# Designing a minibinder for an Arcobacteraceae tubulin/FtsZ protein

The target, a tubulin/FtsZ GTPase domain-containing protein from Arcobacteraceae: MKKVTIIGLGGAGINFLNYLRKKELKNLDLKLLPIEDENIDKNLIEKEIIKDSKVFVVFGVGSNIEKYLLLSDILNQLNLISSYIVLKPFSFEAKTKLQQFENIVEKFKDKSLKIIENDIIQSLGDNLSIKDGFENIDNEIFEFIKLELSKS

The starting design, a 94-residue minibinder: MTEEELDREVYEEVGDLTPKEFLRFARRLQNDEIGPSGSLREAIREVREEAGEDSDFEEEYREEFRENSKNPPGFRDFYFYVVDFAVKLFRRRR

Modelled complex:
């Protein structure tokens, strides 16, 4: 049975885990690990993560890119194969958020990084509720994870 | 109505708003412009009526964040902050 850990980092990542708890993933030894930005600690992560698991990290653009790099360093020190999934901010968000996103892309260019665009909500129409919009984004993340797990 | 039932009602009603409606709801909370009845349902109705074809959601959202901070929260974080604030507000108005 495949060993998988899915880390939800920060608000958007943790909310994705809440969405994911309502879904069924078959034939996996699965751990969902919510991490607040301020609680990135190697000892806690090593204790909670499934040893030798494939790791997915889901996160939105927060205020401090250093925390994302810290987590990636911890996972590398634990010798874990890791894939990173970042949510590109909405085009209507502040320029500083979009600049932070571009910096993340640059810093993660040597890693497995998947970009999921929040803007896909806008292609679904102006009358979409916030709740339904977030569920559509979370489903895109879920479908990507399912695809990656099917490749082995 | 229990506090759990009220909290669930806030999450459900605010989550059903479009982004335009939500921004107007957030502004009303920020400006203490909830009507004399203080009811959640009345506040929701008012923002749905107000959020018509005359406003651009993207411009309204950017204008809100230009005034507040050089490092504003992401939209999803802002949404949950507003929901938490609303839960606390409507608990106090019982």
């Amino acid at each position: 049975m495949k060993k998988v850990t899915i880390i939800g980092l920060g608000g958007a990542g943790i909310n994705f885990l809440n969405y994911l708890r309502k879904k069924e993933l078959k034939n996996l030894d699965l751990k969902l690990l919510p991490i607040e930005d301020e609680n990135i600690d190697k000892n806690l992560i090593e204790k909670e993560i499934i040893k030798d698991s494939k790791v997915f990290v889901v996160f939105g653009v927060g205020s401090n890119i250093e925390k994302y790099l810290l987590l990636s360093d911890i996972l590398n020190q634990l010798n874990l194969i890791s894939s990173y999934i970042v949510l590109k901010p909405f085009s209507f968000e502040a320029k500083t958020k979009l600049q932070q996103f571009e910096n993340i892309v640059e810093k993660f260019k040597d890693k497995s990084l998947k970009i999921i665009e929040n803007d896909i909500i806008q292609s679904l129409g102006d009358n979409l509720s916030i709740k339904d919009g977030f569920e559509n984004i979370d489903n895109e993340i879920f479908e990507f994870i399912k695809l990656e797990l099917s490749k082995s | 109505m229990t506090e759990e039932e009220l909290d669930r009602e806030v999450y459900e009603e605010v989550g059903d708003l479009t982004p335009k409606e939500f921004l107007r709801f957030a502004r009303r909370l920020q400006n203490d412009e909830i009507g004399p009845s203080g009811s959640l349902r009345e506040a929701i109705r008012e923002v749905r009526e107000e959020a018509g074809e005359d406003s651009d959601f993207e411009e309204e959202y950017r204008e809100e964040f230009r005034e507040n901070s050089k490092n504003p929260p992401g939209f999803r974080d802002f949404y949950f902050y507003v929901v938490d604030f609303a839960v606390k507000l409507f608990r106090r108005r019982r």

The site spans several stretches of the target. One runs from Phe90 to Gln100, mixing aromatic and charged side chains, with Ser63 nearby. Another runs from Leu124 through a loop into the helix bearing Ile130, Lys131 and Phe134. A third includes Gly11, Ala12 and Asn15.

All structures and effects on binding described here are predicted by computer rather than measured in a laboratory. Each trial mutates the incumbent, the best design so far, and is compared with it.

## 1. Leu17→His and Pro19→Gly

What happens with Leu17→His in a binder loop and Pro19→Gly in helix 2?

The pair ranks far lower than the starting design. His17 keeps the backbone hydrogen bond to target Ile130, but Gly19 trades proline's packing against Ile130 for a backbone bond to target Leu124. Binder Asp16 loses its salt bridge to target Lys131, and binder Arg62 its bonds to the target backbone. Added flexibility may be responsible, though neither mutation is isolated.

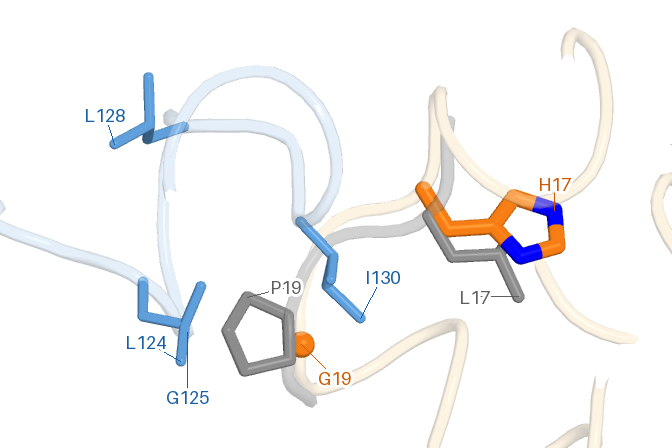
Pro19→Gly and Leu17→His, with old side chains gray, new ones orange, and target Leu124, Gly125, Leu128 and Ile130 blue. Each close-up shows one of several predicted models, with close polar atoms joined by dashes; the text follows the consensus of the predictions, so the two can differ.

## 2. Asn71→Lys

How does Asn71→Lys fare in the loop before the binder's helix 5?

It is predicted to impair binding. Lysine still rests against target Ser63 but lacks asparagine's hydrogen bond to target Gln100. Its positive charge may also be unwelcome near target Lys97.

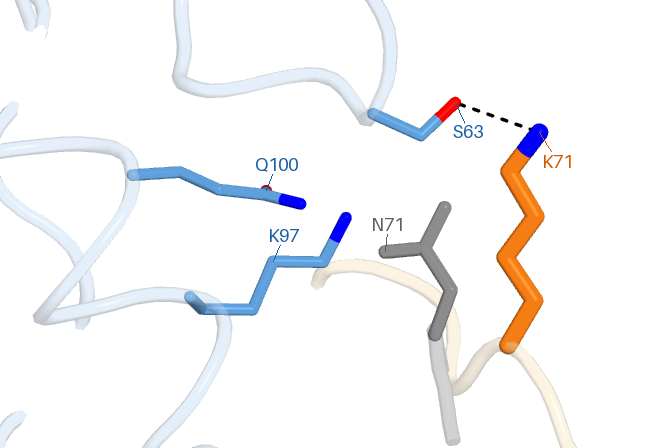
Asn71→Lys beside target Ser63, Lys97 and Gln100.

## 3. Gly15→Val and Lys70→Asn

What follows from pairing Gly15→Val in helix 1 with the loop mutation Lys70→Asn?

Together they are predicted to be harmful. Valine presses against target Lys131 where glycine made a backbone hydrogen bond, and binder Asp16 loses its salt bridge to that lysine. Asn70 only grazes target Thr96, to which Lys70 made a backbone hydrogen bond. A branched side chain may crowd position 15, but either mutation could contribute.

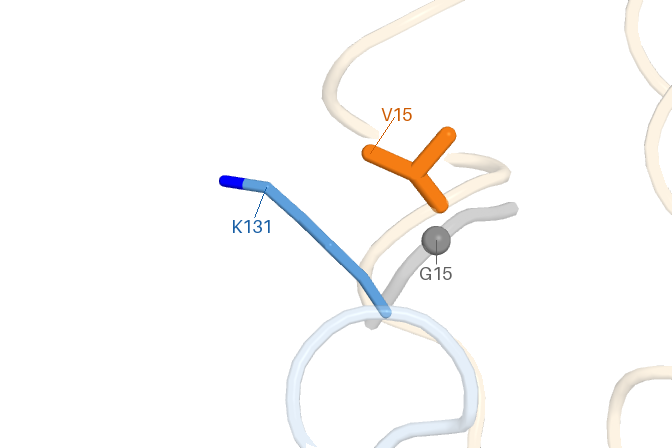
Gly15→Val next to target Lys131.

## 4. Thr18→Ser and Phe22→Asp

How does the binder respond to Thr18→Ser in a loop and Phe22→Asp in helix 2?

It ranks far worse, and no reliable bound arrangement emerges. In the incumbent, Thr18 lies against target Asn127 and Phe22 against target Ile130. Placing a carboxylate beside that hydrophobic isoleucine is a plausible cause, although the serine's share is unknown.

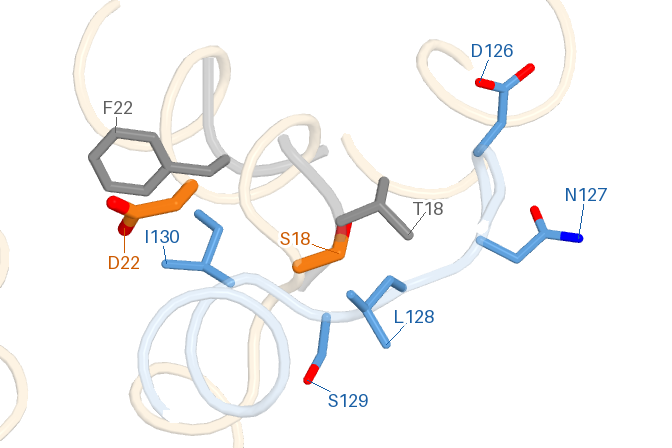
Thr18→Ser and Phe22→Asp laid onto the incumbent's pose, with target Asp126 through Ile130.

## 5. Phe22→Ile

What does Phe22→Ile do, given that it keeps the position hydrophobic?

The mutation is predicted to be deleterious. Both side chains touch target Ile130, so the contacts alone do not explain the difference. Perhaps the shorter, branched isoleucine covers that surface less well than a flat ring.

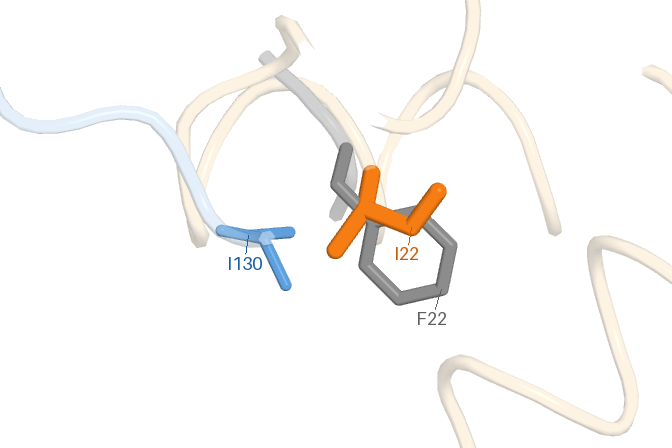
Phe22→Ile against target Ile130.

## 6. Pro73→Tyr

Where does Pro73→Tyr, in the loop before helix 5, place the design?

It ranks far lower. Proline only brushes target Glu93 and Lys97. Tyrosine gains a backbone hydrogen bond to Lys97, while binder Asn71 loses its bond to target Gln100. Proline restricts backbone rotation, so its value may lie in shaping the loop for its neighbours.

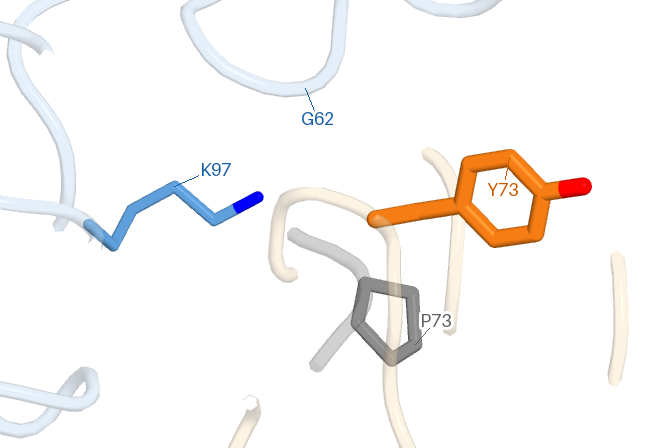
Pro73→Tyr with target Gly62 and Lys97.

## 7. Phe22→Tyr

What is the effect of adding a hydroxyl to the ring with Phe22→Tyr?

The prediction is that it impairs binding. Contact with target Ile130 persists, while binder Arg62 loses its hydrogen bond to the backbone of target Phe92. A hydroxyl may be costly to bury here; taken with the isoleucine result, this suggests that both shape and nonpolar character matter.

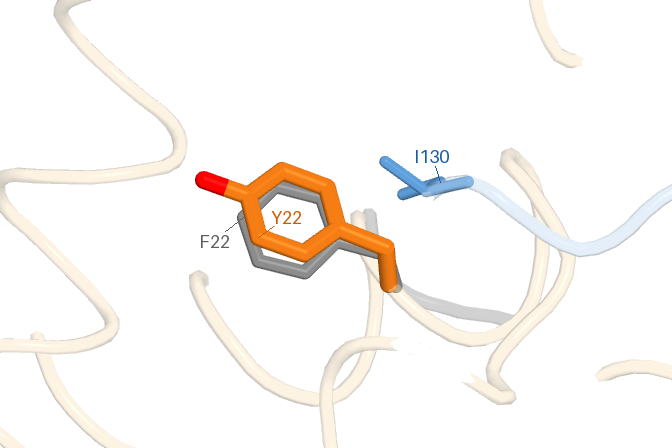
Phe22→Tyr beside target Ile130.

## 8. Phe22→Tyr and Arg76→Lys

What if Phe22→Tyr comes with Arg76→Lys in helix 5?

The combination is predicted to be strongly deleterious, and its placement on the target is uncertain. The incumbent's Arg76 lies against target Ala12, Asn15 and Phe134 and forms a salt bridge with target Asp138. Since Tyr22 alone costs less, lysine appears to add harm, perhaps because it keeps the charge without arginine's reach and broad, flat end.

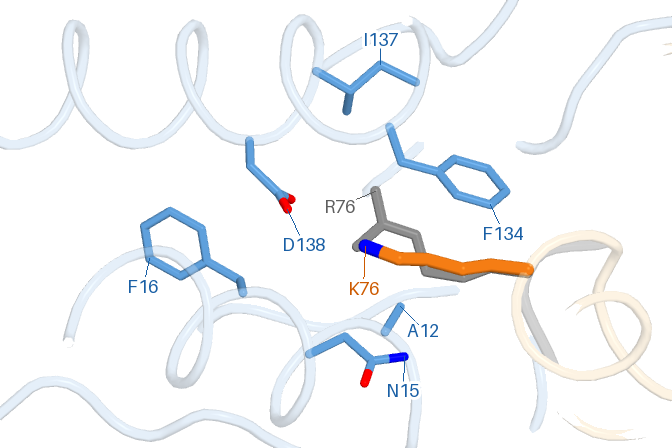
Arg76→Lys among target Ala12, Asn15, Phe134 and Asp138.

## 9. Arg62→Lys and Asn71→Asp

How do Arg62→Lys in helix 4 and Asn71→Asp in the following loop add up?

They are predicted to be neutral, and the incumbent stays. Lys62 gives up arginine's hydrogen bonds to the backbone of target Ser91 and Phe92, and scarcely reaches the latter. Asp71 loses the bond to target Gln100 but forms one with target Ser63, plus a salt bridge to target Lys97. Gains may offset losses, and the contrast with Lys71 hints that charge matters here.

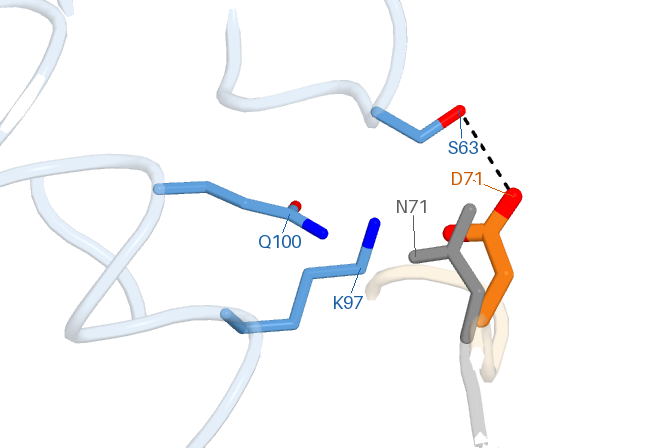
Asn71→Asp with target Ser63, Lys97 and Gln100.

## 10. Pro19→Met

What comes of a longer side chain in helix 2, with Pro19→Met?

The design ranks about the same and is not kept. Methionine retains the contact with target Ile130 and reaches target Phe90 and Phe92, while binder Tyr61 loses its packing against target Glu93. Touching more residues evidently need not improve a design.

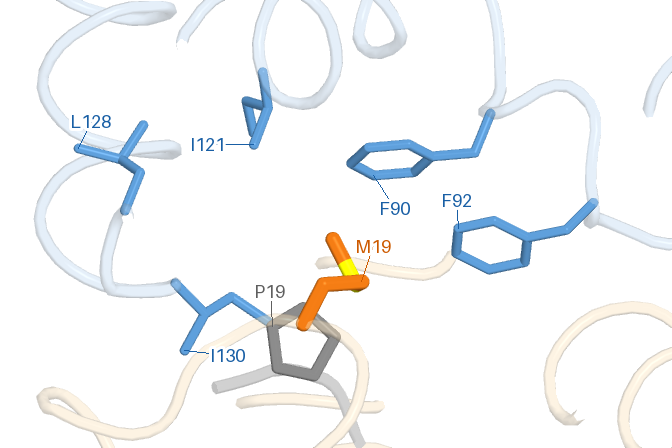
Pro19→Met among target Phe90, Phe92, Ile121, Leu128 and Ile130.

## 11. Phe22→Ser and Tyr79→Lys

What happens when Phe22→Ser and Tyr79→Lys replace rings in helices 2 and 5?

The pair is predicted to be very harmful and yields no dependable model of the complex. Both original rings lie against target Ile130, and Tyr79 also meets target Phe134. A small polar residue and a charged one probably cover this hydrophobic patch poorly, though their effects cannot be separated.

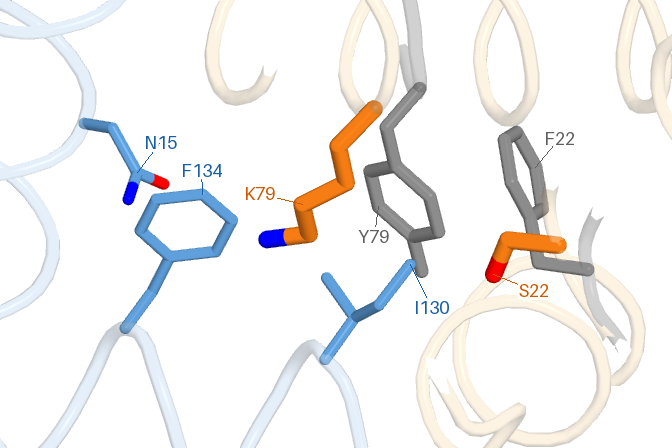
Tyr79→Lys and Phe22→Ser near target Asn15, Ile130 and Phe134.

## 12. Tyr79→Phe

Does removing a hydroxyl with Tyr79→Phe change the ranking?

It is predicted to be harmless, without displacing the incumbent. Phenylalanine keeps the contacts with target Ile130 and Phe134, suggesting that the ring does the work. New contacts elsewhere, including binder Phe80 against target Phe134, bring no clear advantage.

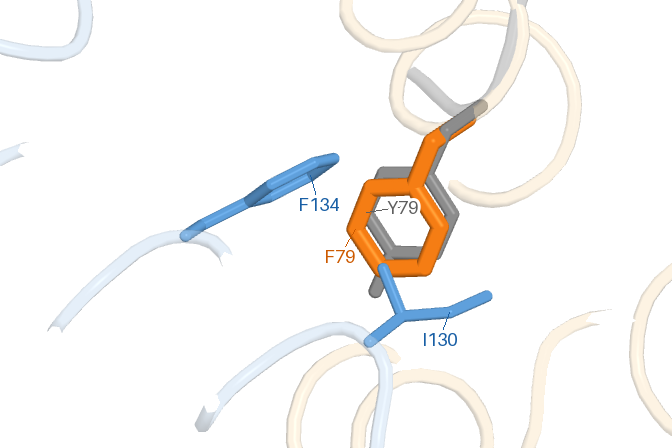
Tyr79→Phe against target Ile130 and Phe134.

## 13. Val10→Thr and Lys70→Ser

How does the design fare with Val10→Thr in helix 1 and Lys70→Ser in the loop before helix 5?

It ranks roughly level, so the incumbent remains. Neither residue at position 10 touches the target consistently, and Ser70 loses the backbone hydrogen bond to target Thr96. That bond appears dispensable, which points to Val15 as the likelier problem in trial 3.

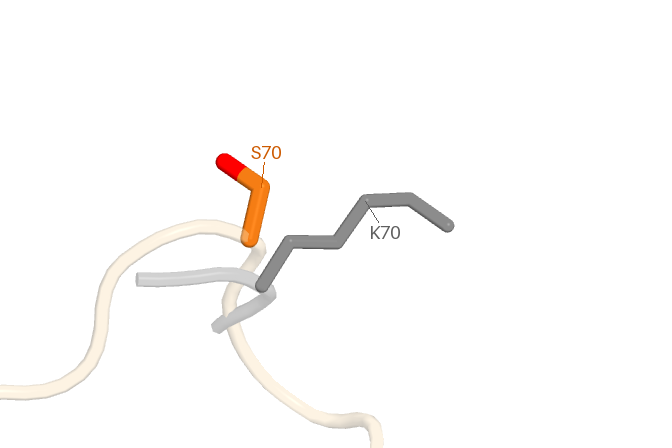
Lys70→Ser, with no target residue close enough to be drawn.

## 14. Arg76→Tyr

What results when Arg76→Tyr exchanges a charge for a ring in helix 5?

The mutation is predicted to improve binding, and this design becomes the incumbent. Tyrosine gives up the salt bridge to target Asp138, keeps the contacts with target Ala12, Asn15 and Phe134, and adds target Gly11, Leu87 and Phe90. Binder Asp77 also gains a hydrogen bond to the backbone of target Gly11. Filling this largely nonpolar surface with a ring seems to be worth more than the charge pair.

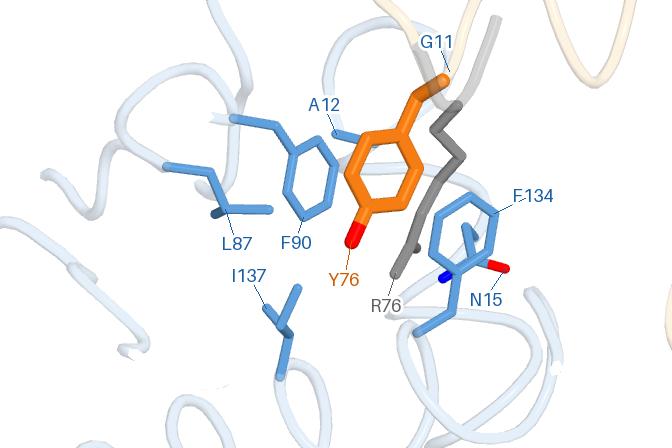
Arg76→Tyr among target Gly11, Ala12, Asn15, Leu87, Phe90 and Phe134.

## 15. Gly15→Ala and Glu58→Thr

With Tyr76 in place, what do Gly15→Ala in helix 1 and Glu58→Thr in helix 4 do?

The pair ranks higher, and both mutations are carried forward. Ala15 preserves the incumbent's backbone hydrogen bonds to target Ile130 and Lys131. Thr58 stays against target Phe92 but loses glutamate's bond to target Ser91, while binder Arg62 gains packing against target Glu93 and Ala94. Alanine may steady the helix without valine's bulk, but neither mutation can be credited alone.

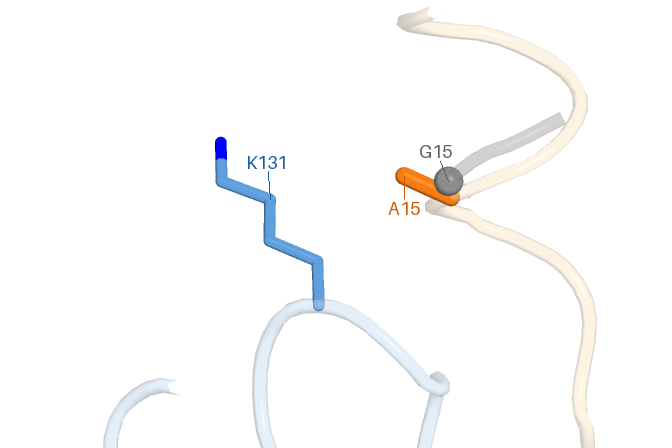
Gly15→Ala next to target Lys131.

## 16. Leu17→Val and Thr18→Leu

What is the effect of Leu17→Val and Thr18→Leu in the loop between helices 1 and 2?

They are predicted to impair binding severely and are not kept. No trustworthy bound structure emerges. In the incumbent, Leu17 makes a backbone hydrogen bond with target Ile130, and Thr18 lies against target Asp126 and Asn127. Valine's branching could distort the backbone, or leucine could fit those polar neighbours poorly.

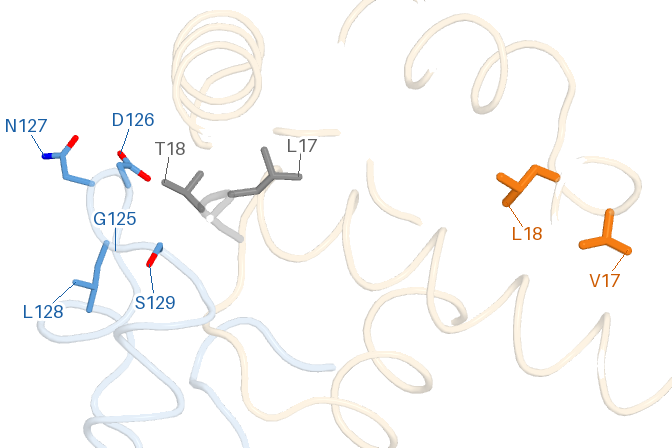
Thr18→Leu and Leu17→Val laid onto the incumbent's pose, with target Gly125 through Ser129.

## What this target wants from a binder

The best design carries Gly15→Ala, Glu58→Thr and Arg76→Tyr. It ranks far higher than the start, and its interface is predicted with confidence.

Its sequence: MTEEELDREVYEEVADLTPKEFLRFARRLQNDEIGPSGSLREAIREVREEAGEDSDFTEEYREEFRENSKNPPGFYDFYFYVVDFAVKLFRRRR

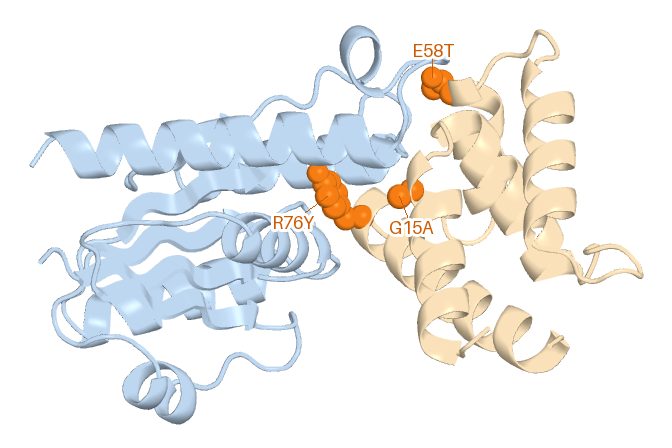
The final complex, with the target pale blue, the binder pale orange and the side chains that differ from the start as orange spheres.

The predictions favor aromatic cover for the target's Phe90, Phe92, Ile130 and Phe134. On the binder, that means phenylalanine at 22, tyrosine at 76, and either ring at 79. Binder Phe57, Tyr61 and Phe75 also lie on this surface, though no trial tests them.

Around this core, the predictions favor a small residue at binder position 15 and an intact Leu17–Thr18 loop, preserving backbone hydrogen bonds to target Ile130 and Lys131. Binder position 19 accepts proline or methionine, and 73 prefers proline to tyrosine. Threonine at 58 and aspartate at 71 appear acceptable, although each is tested only alongside another mutation.

The changes predicted to be worth avoiding in the binder are isoleucine or tyrosine at 22 and lysine at 71. Paired mutations also argue, less directly, against valine at 15, glycine at 19, small polar residues at 22, and lysine at 76 or 79.